# Reading a Designed Interface, One Replacement at a Time

A tyrosine stands on a helix of the target, a putative restriction endonuclease from Cyanophyceae. Its ring can pack against greasy side chains, while its hydroxyl group and backbone can form hydrogen bonds. A 63-residue minibinder was docked around it and altered in a series of trials.

Target sequence: MLTEIQQRHYTPEEYLELEEKADSKNEYIDGKIVSMTGGTPNHNDIAGNFYAYLKFALRNQSYKIFISDVRLWIPHYRIYTYPDVMVISGEPILQENRTDTVINPLIIRHLRNKNGEG

Starting binder: MTEEEQLQLVKGMAPNVEPSDPNDEDQIPSVIVFASGRMYRINLKEKTVKELTDEEKEEALFQ

The tyrosine is target Tyr53. Nearby on helical segments lie target Phe50, Leu54 and Leu58, all greasy, and the polar pair Asn42 and Asp45. Beside them runs a target strand, Leu106 to His110, whose backbone can hydrogen-bond with a strand of the binder. In the starting design, binder Met13 packed on Tyr53, while binder Ile32 and Phe34 were paired with the target strand.

Nothing here was measured: the complexes were modelled by computer, and the effects on binding were inferred from those models.

Each trial was compared with the running best, which at first was the starting design.

## Trial 1: E18R and V33P

E18R reversed a charge in a binder loop, where Glu18 made only light contact with target Ile46. V33P put proline into the binder's first strand, where Val33 lightly touched target Leu106 and Ile107.

The pair is expected to reduce affinity severely, so the running best stayed as it was. No trustworthy placement of the binder was predicted, so no new contacts can be read. Proline generally disrupts strands, a possible reason, though E18R may have contributed.

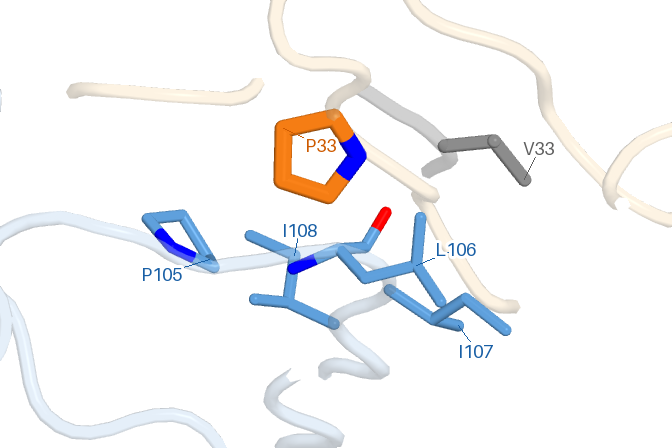
Binder replacement V33P (old side chain gray, new one orange) near target Leu106, Ile107, Ile108 and Pro105 (blue). Dashes in these pictures mark polar contacts in a single prediction; the text follows the consensus of the predictions, so the two can differ.

## Trial 2: Q27D and P29I

In a binder loop, the side chain of Gln27 hydrogen-bonded to the backbone of target Arg112. Pro29, at the start of the first strand, only brushed target Arg109. Q27D brought in a shorter, charged side chain, and P29I a greasy, branched one.

Together they are expected to enhance affinity, and both were carried forward. The binder shifted: Asp27 lay lightly against target Asn42, His43 and Ile46, and the backbone of binder Glu18 gained a hydrogen bond to target Asn49. Isoleucine generally suits a strand better than proline, which may have helped, but the two effects cannot be separated.

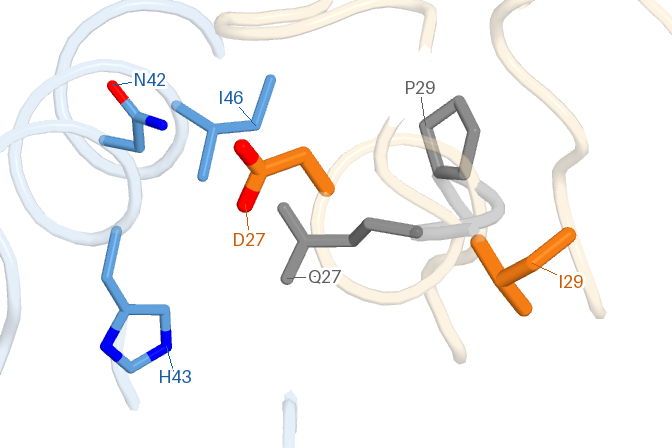
Binder replacements Q27D and P29I, with target Asn42, His43 and Ile46.

## Trial 3: S30A, A35P and G37Y

Binder Ser30, in the first strand, packed on target Phe50 and Arg109 and hydrogen-bonded to Arg109. Ala35, in the loop after it, packed on target Leu106 and shared a backbone hydrogen bond with it. Gly37, in the second strand, had no lasting contact. The replacements were S30A, A35P and G37Y.

A gain in affinity is expected from the trio, which became the running best. Ala30 paired through its backbone with target His110, Pro35 had no lasting contact, and Tyr37 packed on target Ile74, His76 and Tyr77. The binder shifted again, and Leu9 now packed on target Tyr53 and Ile107, with a backbone hydrogen bond to Tyr53. The new aromatic surface at position 37 may have helped, though no single replacement was isolated.

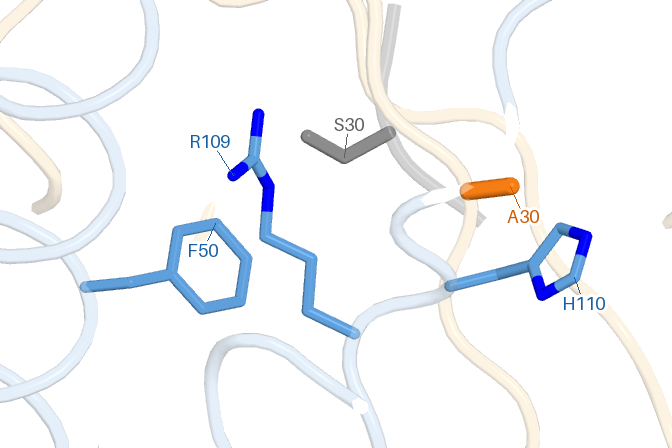
Binder replacement S30A, with target Phe50, Arg109 and His110.

## Trial 4: G12D, A30S and Y37G

Gly12, in the binder's first helix, lay close to target Tyr53 without packing firmly. Ala30 held its backbone bond to target His110, and Tyr37 packed on target Ile74, His76 and Tyr77. G12D added a charge, while A30S and Y37G restored the starting residues.

Affinity is expected to be essentially unchanged, and the running best was kept. Ser30 preserved the backbone bond, but Gly37 kept only a slight touch on Tyr77. Binder Lys57 gained a hydrogen bond to Tyr77, which may have offset part of that loss.

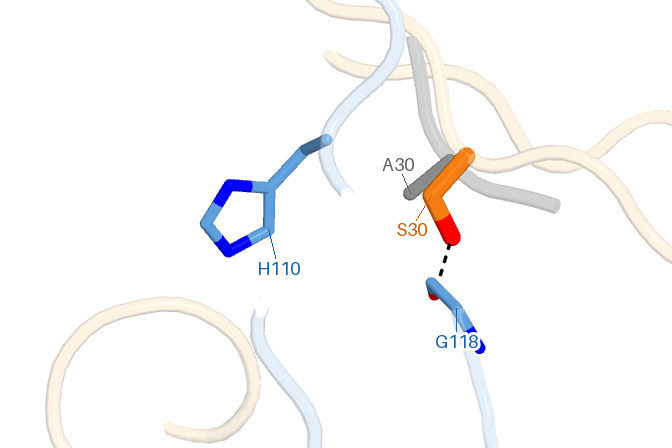
Binder replacement A30S, with target His110 and Gly118.

## Trial 5: L9F and D27V

Binder Leu9, in the first helix, packed on target Tyr53, Leu54 and Ile107, and its backbone hydrogen-bonded to Tyr53. Asp27 lightly touched target Ile46. L9F enlarged the first side chain; D27V removed a charge.

This combination is expected to reduce affinity, and it was not kept. Phe9 packed on target Ala57 and Leu58 instead, losing the backbone bond, while Val27 still only touched Ile46. The larger ring may not have fitted the space leucine filled.

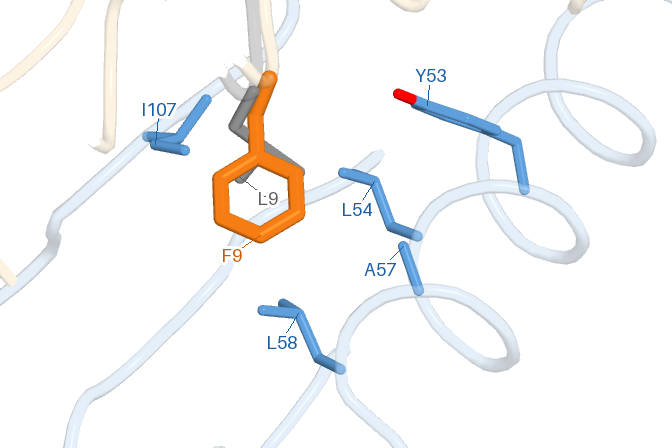
Binder replacement L9F, with target Tyr53, Leu54, Ala57, Leu58 and Ile107.

## Trial 6: L9F and D26V

L9F was tried again from the same running best, this time with D26V. Binder Asp26, in the loop before the first strand, packed on target His43.

The expected loss of affinity is large, and neither replacement was retained. Phe9 kept its packing on target Leu54 and Ile107 and added Ala57 and Leu58, but the backbone bond to Tyr53 was gone. Val26 had no lasting contact. Losing an acidic group beside a histidine may have added to the harm.

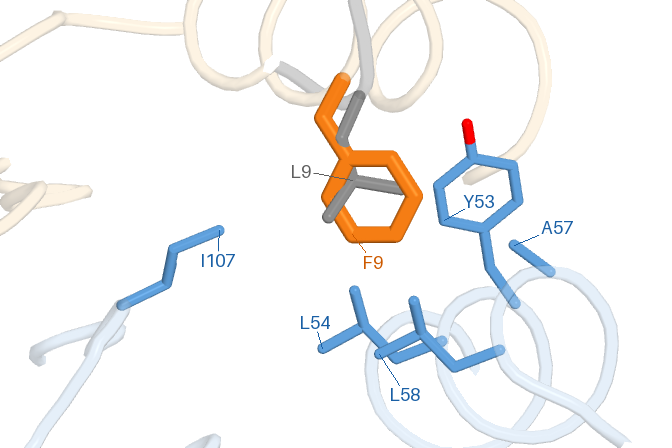
Binder replacement L9F, made alongside D26V, with target Tyr53, Leu54, Ala57, Leu58 and Ile107.

## Trial 7: L9A, A30G and Q63N

L9A shortened the leucine that packed on target Tyr53, Leu54 and Ile107. A30G changed the strand residue whose backbone paired with target His110, and Q63N trimmed a side chain at the binder's tail that grazed target Arg112.

With all three in place, affinity is expected to fall sharply; the running best stood. Ala9 merely grazed target Tyr63, Gly30 paired with target Ile108 instead of His110, and Asn63 still made only light contacts. The binder shifted, and Met1 lost its packing on target Tyr63 and Leu106. Alanine is probably too small to replace leucine's greasy contact.

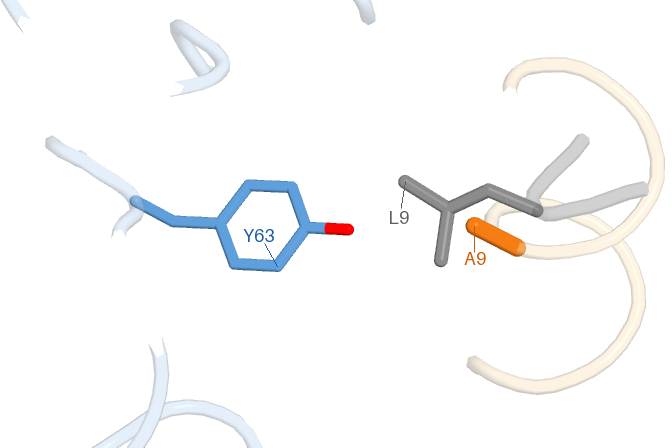
Binder replacement L9A, with target Tyr63.

## Trial 8: S20P and F62L

Binder Ser20, in the loop after the first helix, hydrogen-bonded to target Asn42 and Asp45 and packed on both and on Ile46. Phe62, near the end of the second helix, packed on target Ile29, Tyr77 and Ile79. S20P removed the hydroxyl group; F62L swapped a ring for a smaller greasy side chain.

No real change in affinity is expected, and neither replacement was adopted. Pro20 still packed on Asn42 and Ile46 but lost the hydrogen bonds, and Leu62 touched its old neighbors only lightly. These contacts alone do not explain why the loss was not larger.

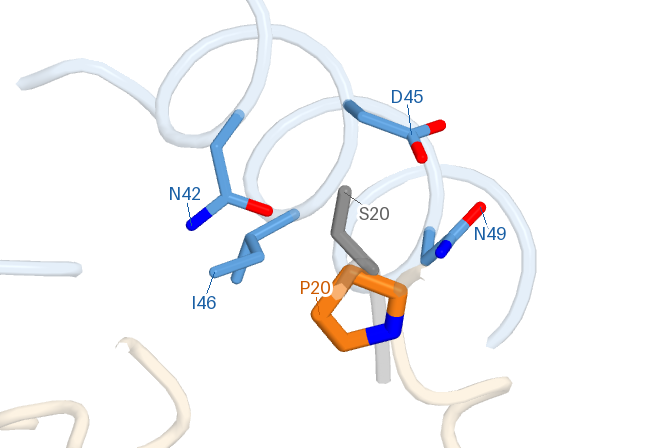
Binder replacement S20P, with target Asn42, Asp45, Ile46 and Asn49.

## Trial 9: L9E, P19K and F62L

L9E put a negative charge where binder Leu9 had packed on target Tyr53, Leu54 and Ile107. P19K changed a loop residue that lightly touched target Asn49, and F62L again replaced the phenylalanine resting on target Ile29, Tyr77 and Ile79.

Affinity is expected to drop heavily, leaving the running best in place. Glu9 turned to target Tyr63, with packing and a hydrogen bond; Lys19 had no lasting contact; Leu62 kept only Ile29 and gained a backbone hydrogen bond to target Arg112. A charge is a poor match for the greasy surroundings of position 9, a likely contributor.

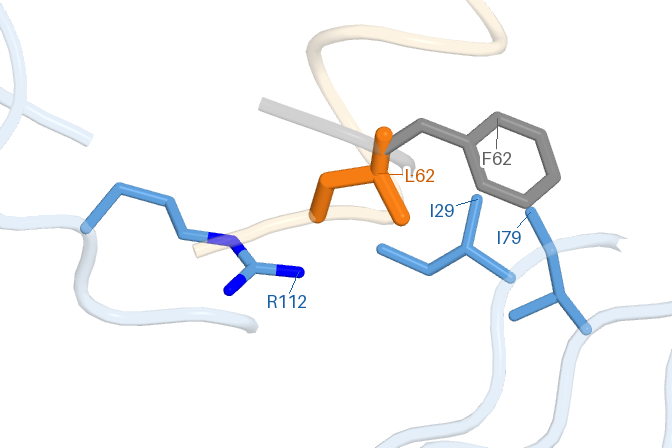
Binder replacement F62L, with target Ile29, Ile79 and Arg112.

## Trial 10: L9P and G12W

Both replacements fell in the binder's first helix. L9P altered the residue packed on target Tyr53, Leu54 and Ile107, and G12W put a very large side chain where glycine had lightly touched Tyr53.

The pair is expected to cost a great deal of affinity, and the running best did not change. Trp12 did pack on Tyr53, but Pro9 only skimmed its former partners, and binder Val17, Glu18 and Ser20 each lost contacts. Proline within a helix tends to disturb it, which may explain part of the loss.

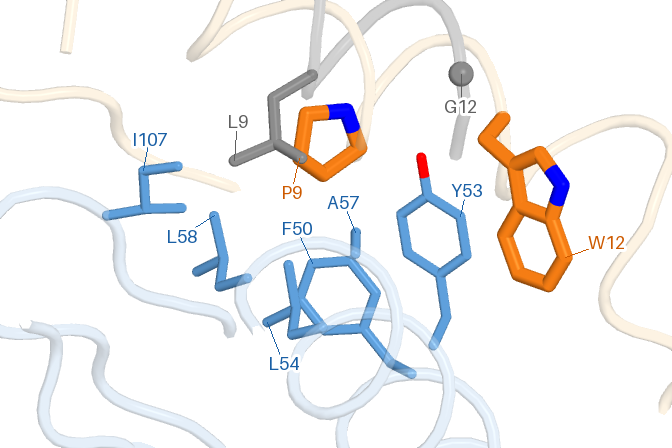
Binder replacements L9P and G12W, with target Phe50, Tyr53, Leu54, Ala57, Leu58 and Ile107.

## Trial 11: V33Y and F34Y

In the binder's first strand, Val33 packed on target Ile107. Phe34 packed on target Ile74, Pro105, Leu106 and Ile108, and paired with Leu106 through its backbone. V33Y and F34Y made both residues tyrosine.

A severe loss of affinity is expected, so both were dropped. Tyr33 took over the backbone pairing with Leu106, while Tyr34 moved to target Asn104 and Pro105, with a side-chain hydrogen bond to the backbone of Ile103. The added hydroxyl group may have been unwelcome among Phe34's greasy neighbors.

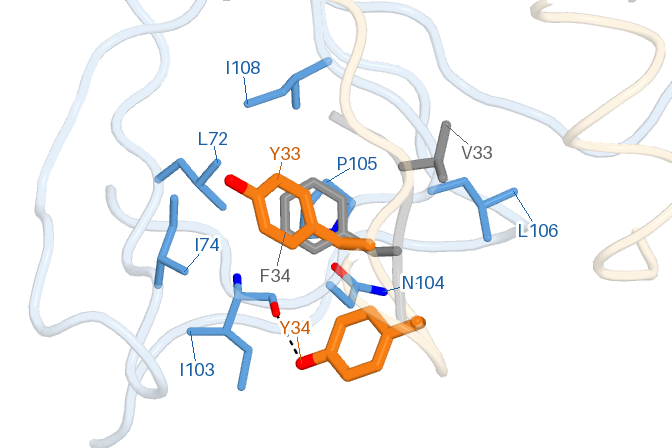
Binder replacements V33Y and F34Y, with target Leu72, Ile74, Ile103, Asn104, Pro105, Leu106 and Ile108.

## Trial 12: L9G and A60E

L9G removed the side chain that packed on target Tyr53, Leu54 and Ile107. A60E added a charge in the binder's second helix, where alanine lightly touched target His110 and Arg112.

Lower affinity is expected, and the running best held. Gly9 barely met Tyr53 and lost the backbone bond; Glu60 touched only His110. With no side chain, glycine cannot supply leucine's greasy packing, which probably mattered.

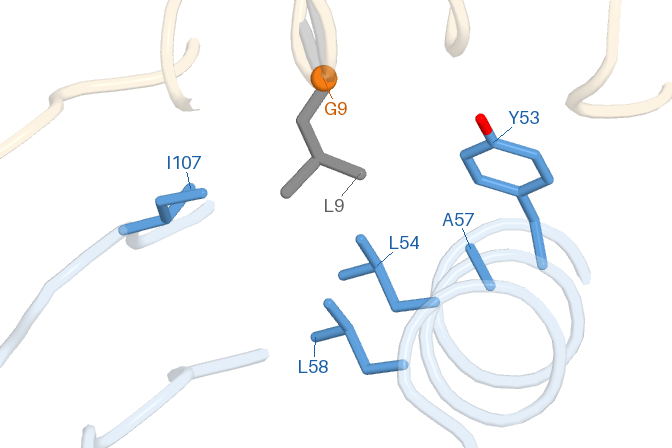
Binder replacement L9G, with target Tyr53, Leu54, Ala57, Leu58 and Ile107.

## Trial 13: I32M and L61A

Binder Ile32, in the first strand, packed on target Ile108 and paired with it through the backbone. Leu61, in the second helix, packed on target Tyr77 and Ile79. I32M gave a longer, more flexible side chain; L61A a much smaller one.

Affinity is expected to stay about level, and the earlier residues were kept. Met32 preserved both contacts with Ile108 and also packed on Tyr77, whereas Ala61 had only faint contacts. The methionine's extra reach may have made up for the trimmed leucine.

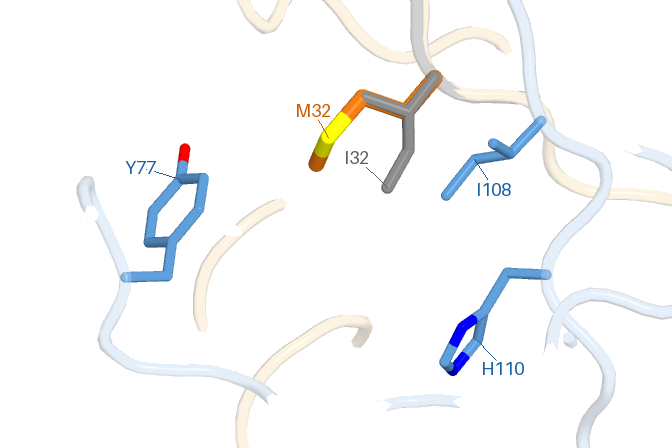
Binder replacement I32M, with target Tyr77, Ile108 and His110.

## Trial 14: L9M, D24N and F34W

L9M exchanged one greasy side chain for another at the position facing target Tyr53, Leu54 and Ile107. D24N neutralized a loop residue that hydrogen-bonded to target Asn42. F34W enlarged the ring packed among target Ile74, Pro105, Leu106 and Ile108.

Affinity is expected to suffer badly from this set, which was set aside. Met9 moved to target Leu58, Tyr63 and Leu106; Asn24 lost its hydrogen bond; Trp34 packed on target Ile93 and Asn104, bonding to the backbone of Ile103 but no longer pairing with Leu106. Tryptophan may be too bulky for phenylalanine's place.

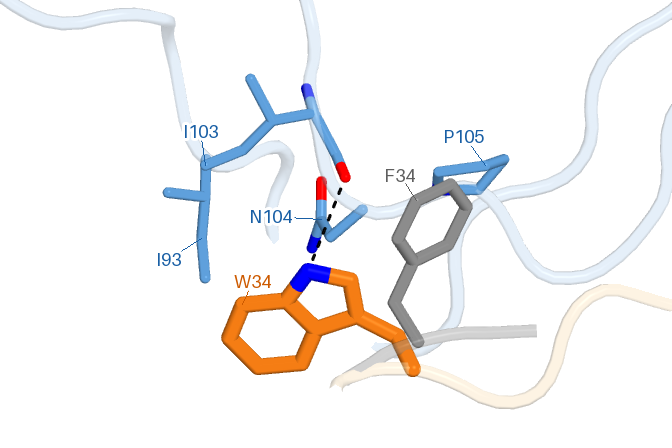
Binder replacement F34W, with target Ile93, Ile103, Asn104 and Pro105.

## Trial 15: G12A, M13I and A60L

Binder Gly12 lightly touched target Tyr53, and its neighbor Met13 packed on Phe50 and Tyr53. Ala60, in the second helix, brushed target His110 and Arg112. G12A, M13I and A60L were made together.

The expected affinity is about the same, and the running best was unchanged. Ile13 kept Phe50 but lost Tyr53, as did Leu9, while Leu60 packed on His110. That added greasy contact may have balanced the losses.

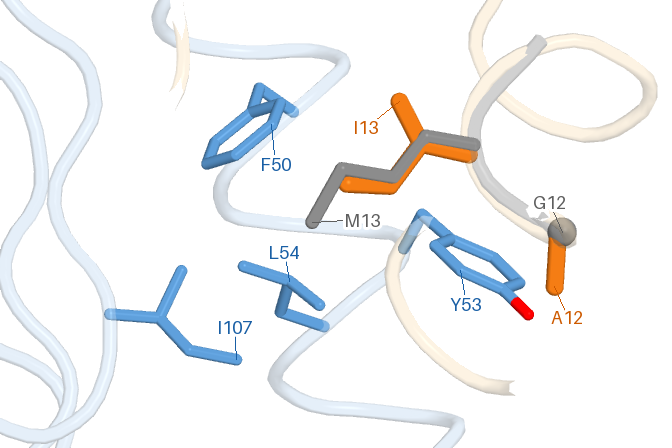
Binder replacements G12A and M13I, with target Phe50, Tyr53, Leu54 and Ile107.

## Trial 16: M13S and A30S

M13S replaced the long greasy side chain on target Phe50 and Tyr53 with a small polar one. A30S restored serine in the first strand, where alanine paired with target His110 through its backbone.

The two together are expected to enhance affinity, and both entered the running best. Ser13 still packed on Phe50 and Tyr53, and Ser30 kept the backbone bond. Elsewhere, binder Met1 packed on target Leu58 and Asp27 hydrogen-bonded to target Asn42, while Leu9 lost Ile107. These modest changes do not clearly explain the gain or show which replacement mattered.

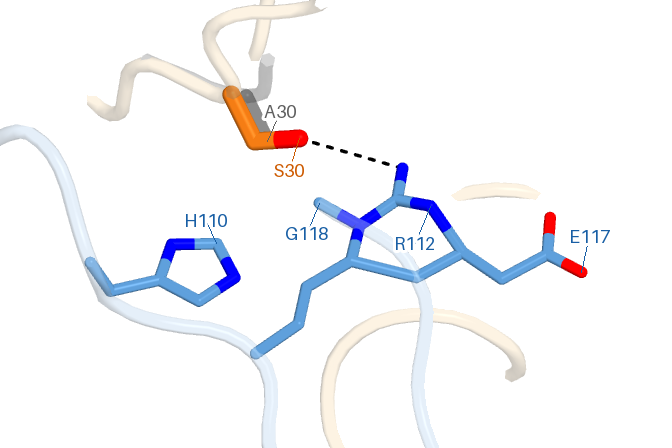
Binder replacement A30S, with target His110, Arg112, Glu117 and Gly118.

## Trial 17: S13W and S20Y

S13W put the largest natural side chain where serine packed on target Phe50 and Tyr53. S20Y enlarged the loop residue that hydrogen-bonded to target Asn42 and Asp45.

This pair is expected to weaken binding, and the smaller residues stayed. Trp13 packed on target Ile46, Phe50 and Tyr53 and gained hydrogen bonds to Asn49 and Tyr53, yet Tyr20 only touched Asn42, and binder Val17 lost its packing on Asn49 and Phe50. Tryptophan's bulk may have crowded its neighbors, so that more contact at one position did not help overall.

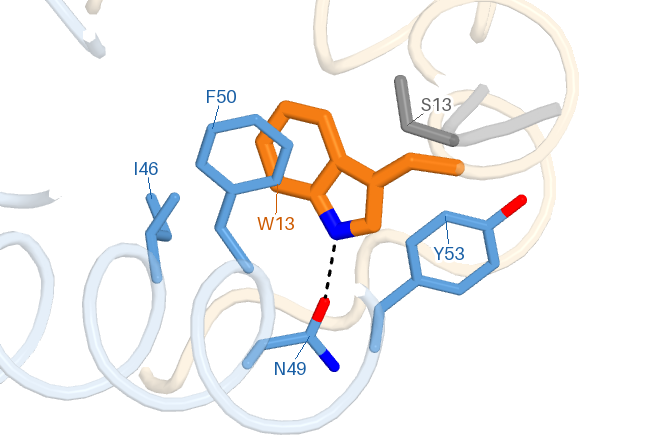
Binder replacement S13W, with target Ile46, Asn49, Phe50 and Tyr53.

## Trial 18: I28Q and L44E

Binder Ile28, at the start of the first strand, lightly touched target Ile46, Arg109 and Gly118. Leu44, in a loop, packed on Ile46. I28Q and L44E made both positions polar.

Affinity is expected to decline steeply, and the running best remained. Gln28 only grazed target Arg112. Glu44 still packed on Ile46 and formed a salt bridge with Arg109, but the backbone bond from Leu9 to Tyr53 disappeared. Polar groups replacing greasy ones may have cost more than the salt bridge returned.

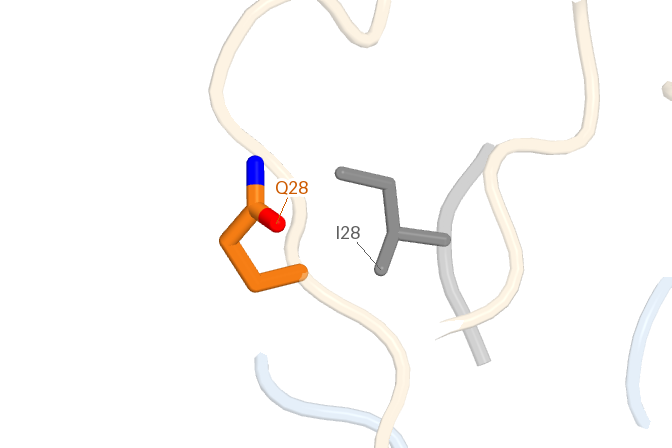
Binder replacement I28Q, with no target residue close enough to be drawn.

## Trial 19: S13V and F34R

S13V made the residue on target Phe50 and Tyr53 greasy again. F34R put a positive charge where phenylalanine packed on target Ile74, Pro105, Leu106 and Ile108.

The expected loss of affinity is very large, and neither replacement was kept. The binder was placed differently: Val13 packed on target Leu58, while Arg34 packed on Asn104 and Pro105 and bonded to the backbone of Ile103 and Pro105. A charged side chain is a poor substitute for a greasy ring here, a likely part of the cause.

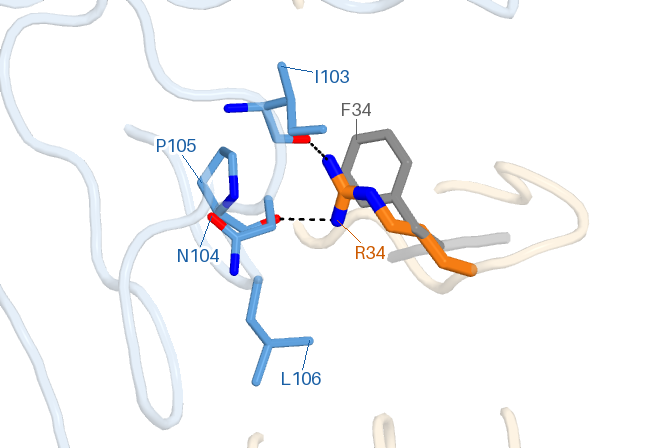
Binder replacement F34R, with target Ile103, Asn104, Pro105 and Leu106.

## The overall best

The best design was the one reached in trial 16. It differs from the start by M13S, Q27D, P29I, A35P and G37Y, with serine back at position 30. It is expected to bind far more strongly than the starting design, and its interface was predicted with confidence.

Final binder: MTEEEQLQLVKGSAPNVEPSDPNDEDDIISVIVFPSYRMYRINLKEKTVKELTDEEKEEALFQ

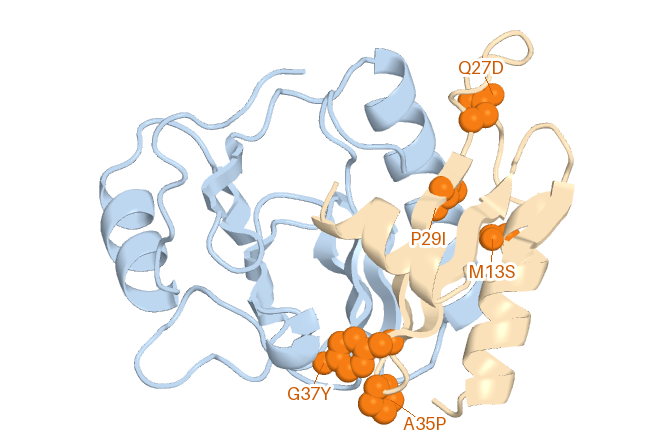
The whole final complex, target pale blue and binder pale orange, with the side chains that differ from the start as orange spheres.

## What this target wants from a binder

The predictions favor a greasy core at binder positions 9 and 34. Leucine at 9 serves the area around target Tyr53 and Leu58; phenylalanine, methionine, alanine, glycine, proline and glutamate all appeared in weaker predicted designs. Phenylalanine at 34 fills the space among target Ile74, Pro105, Leu106 and Ile108, where tyrosine, tryptophan and arginine fared no better. Each was tested alongside other replacements, so the pattern is suggestive, not proof.

The first strand should keep its backbone pairing with target Leu106, Ile108 and His110. Proline or tyrosine at 33 looks unwise, though neither was tried alone. At 32, methionine seemed tolerable.

Near target Phe50 and Tyr53, a small serine at 13 is favored over tryptophan. Close to target Asn42 and Ile46, aspartate at 27 looks preferable to valine, and serine at 20 supplies hydrogen bonds, although proline there came with no predicted loss. Tyrosine at 37 adds contact with target Tyr77, but its return to glycine, in company, cost nothing clear.

What to avoid, on these predictions, is charge in the greasy core, oversized side chains where space is tight, and judging a replacement by its new contacts alone.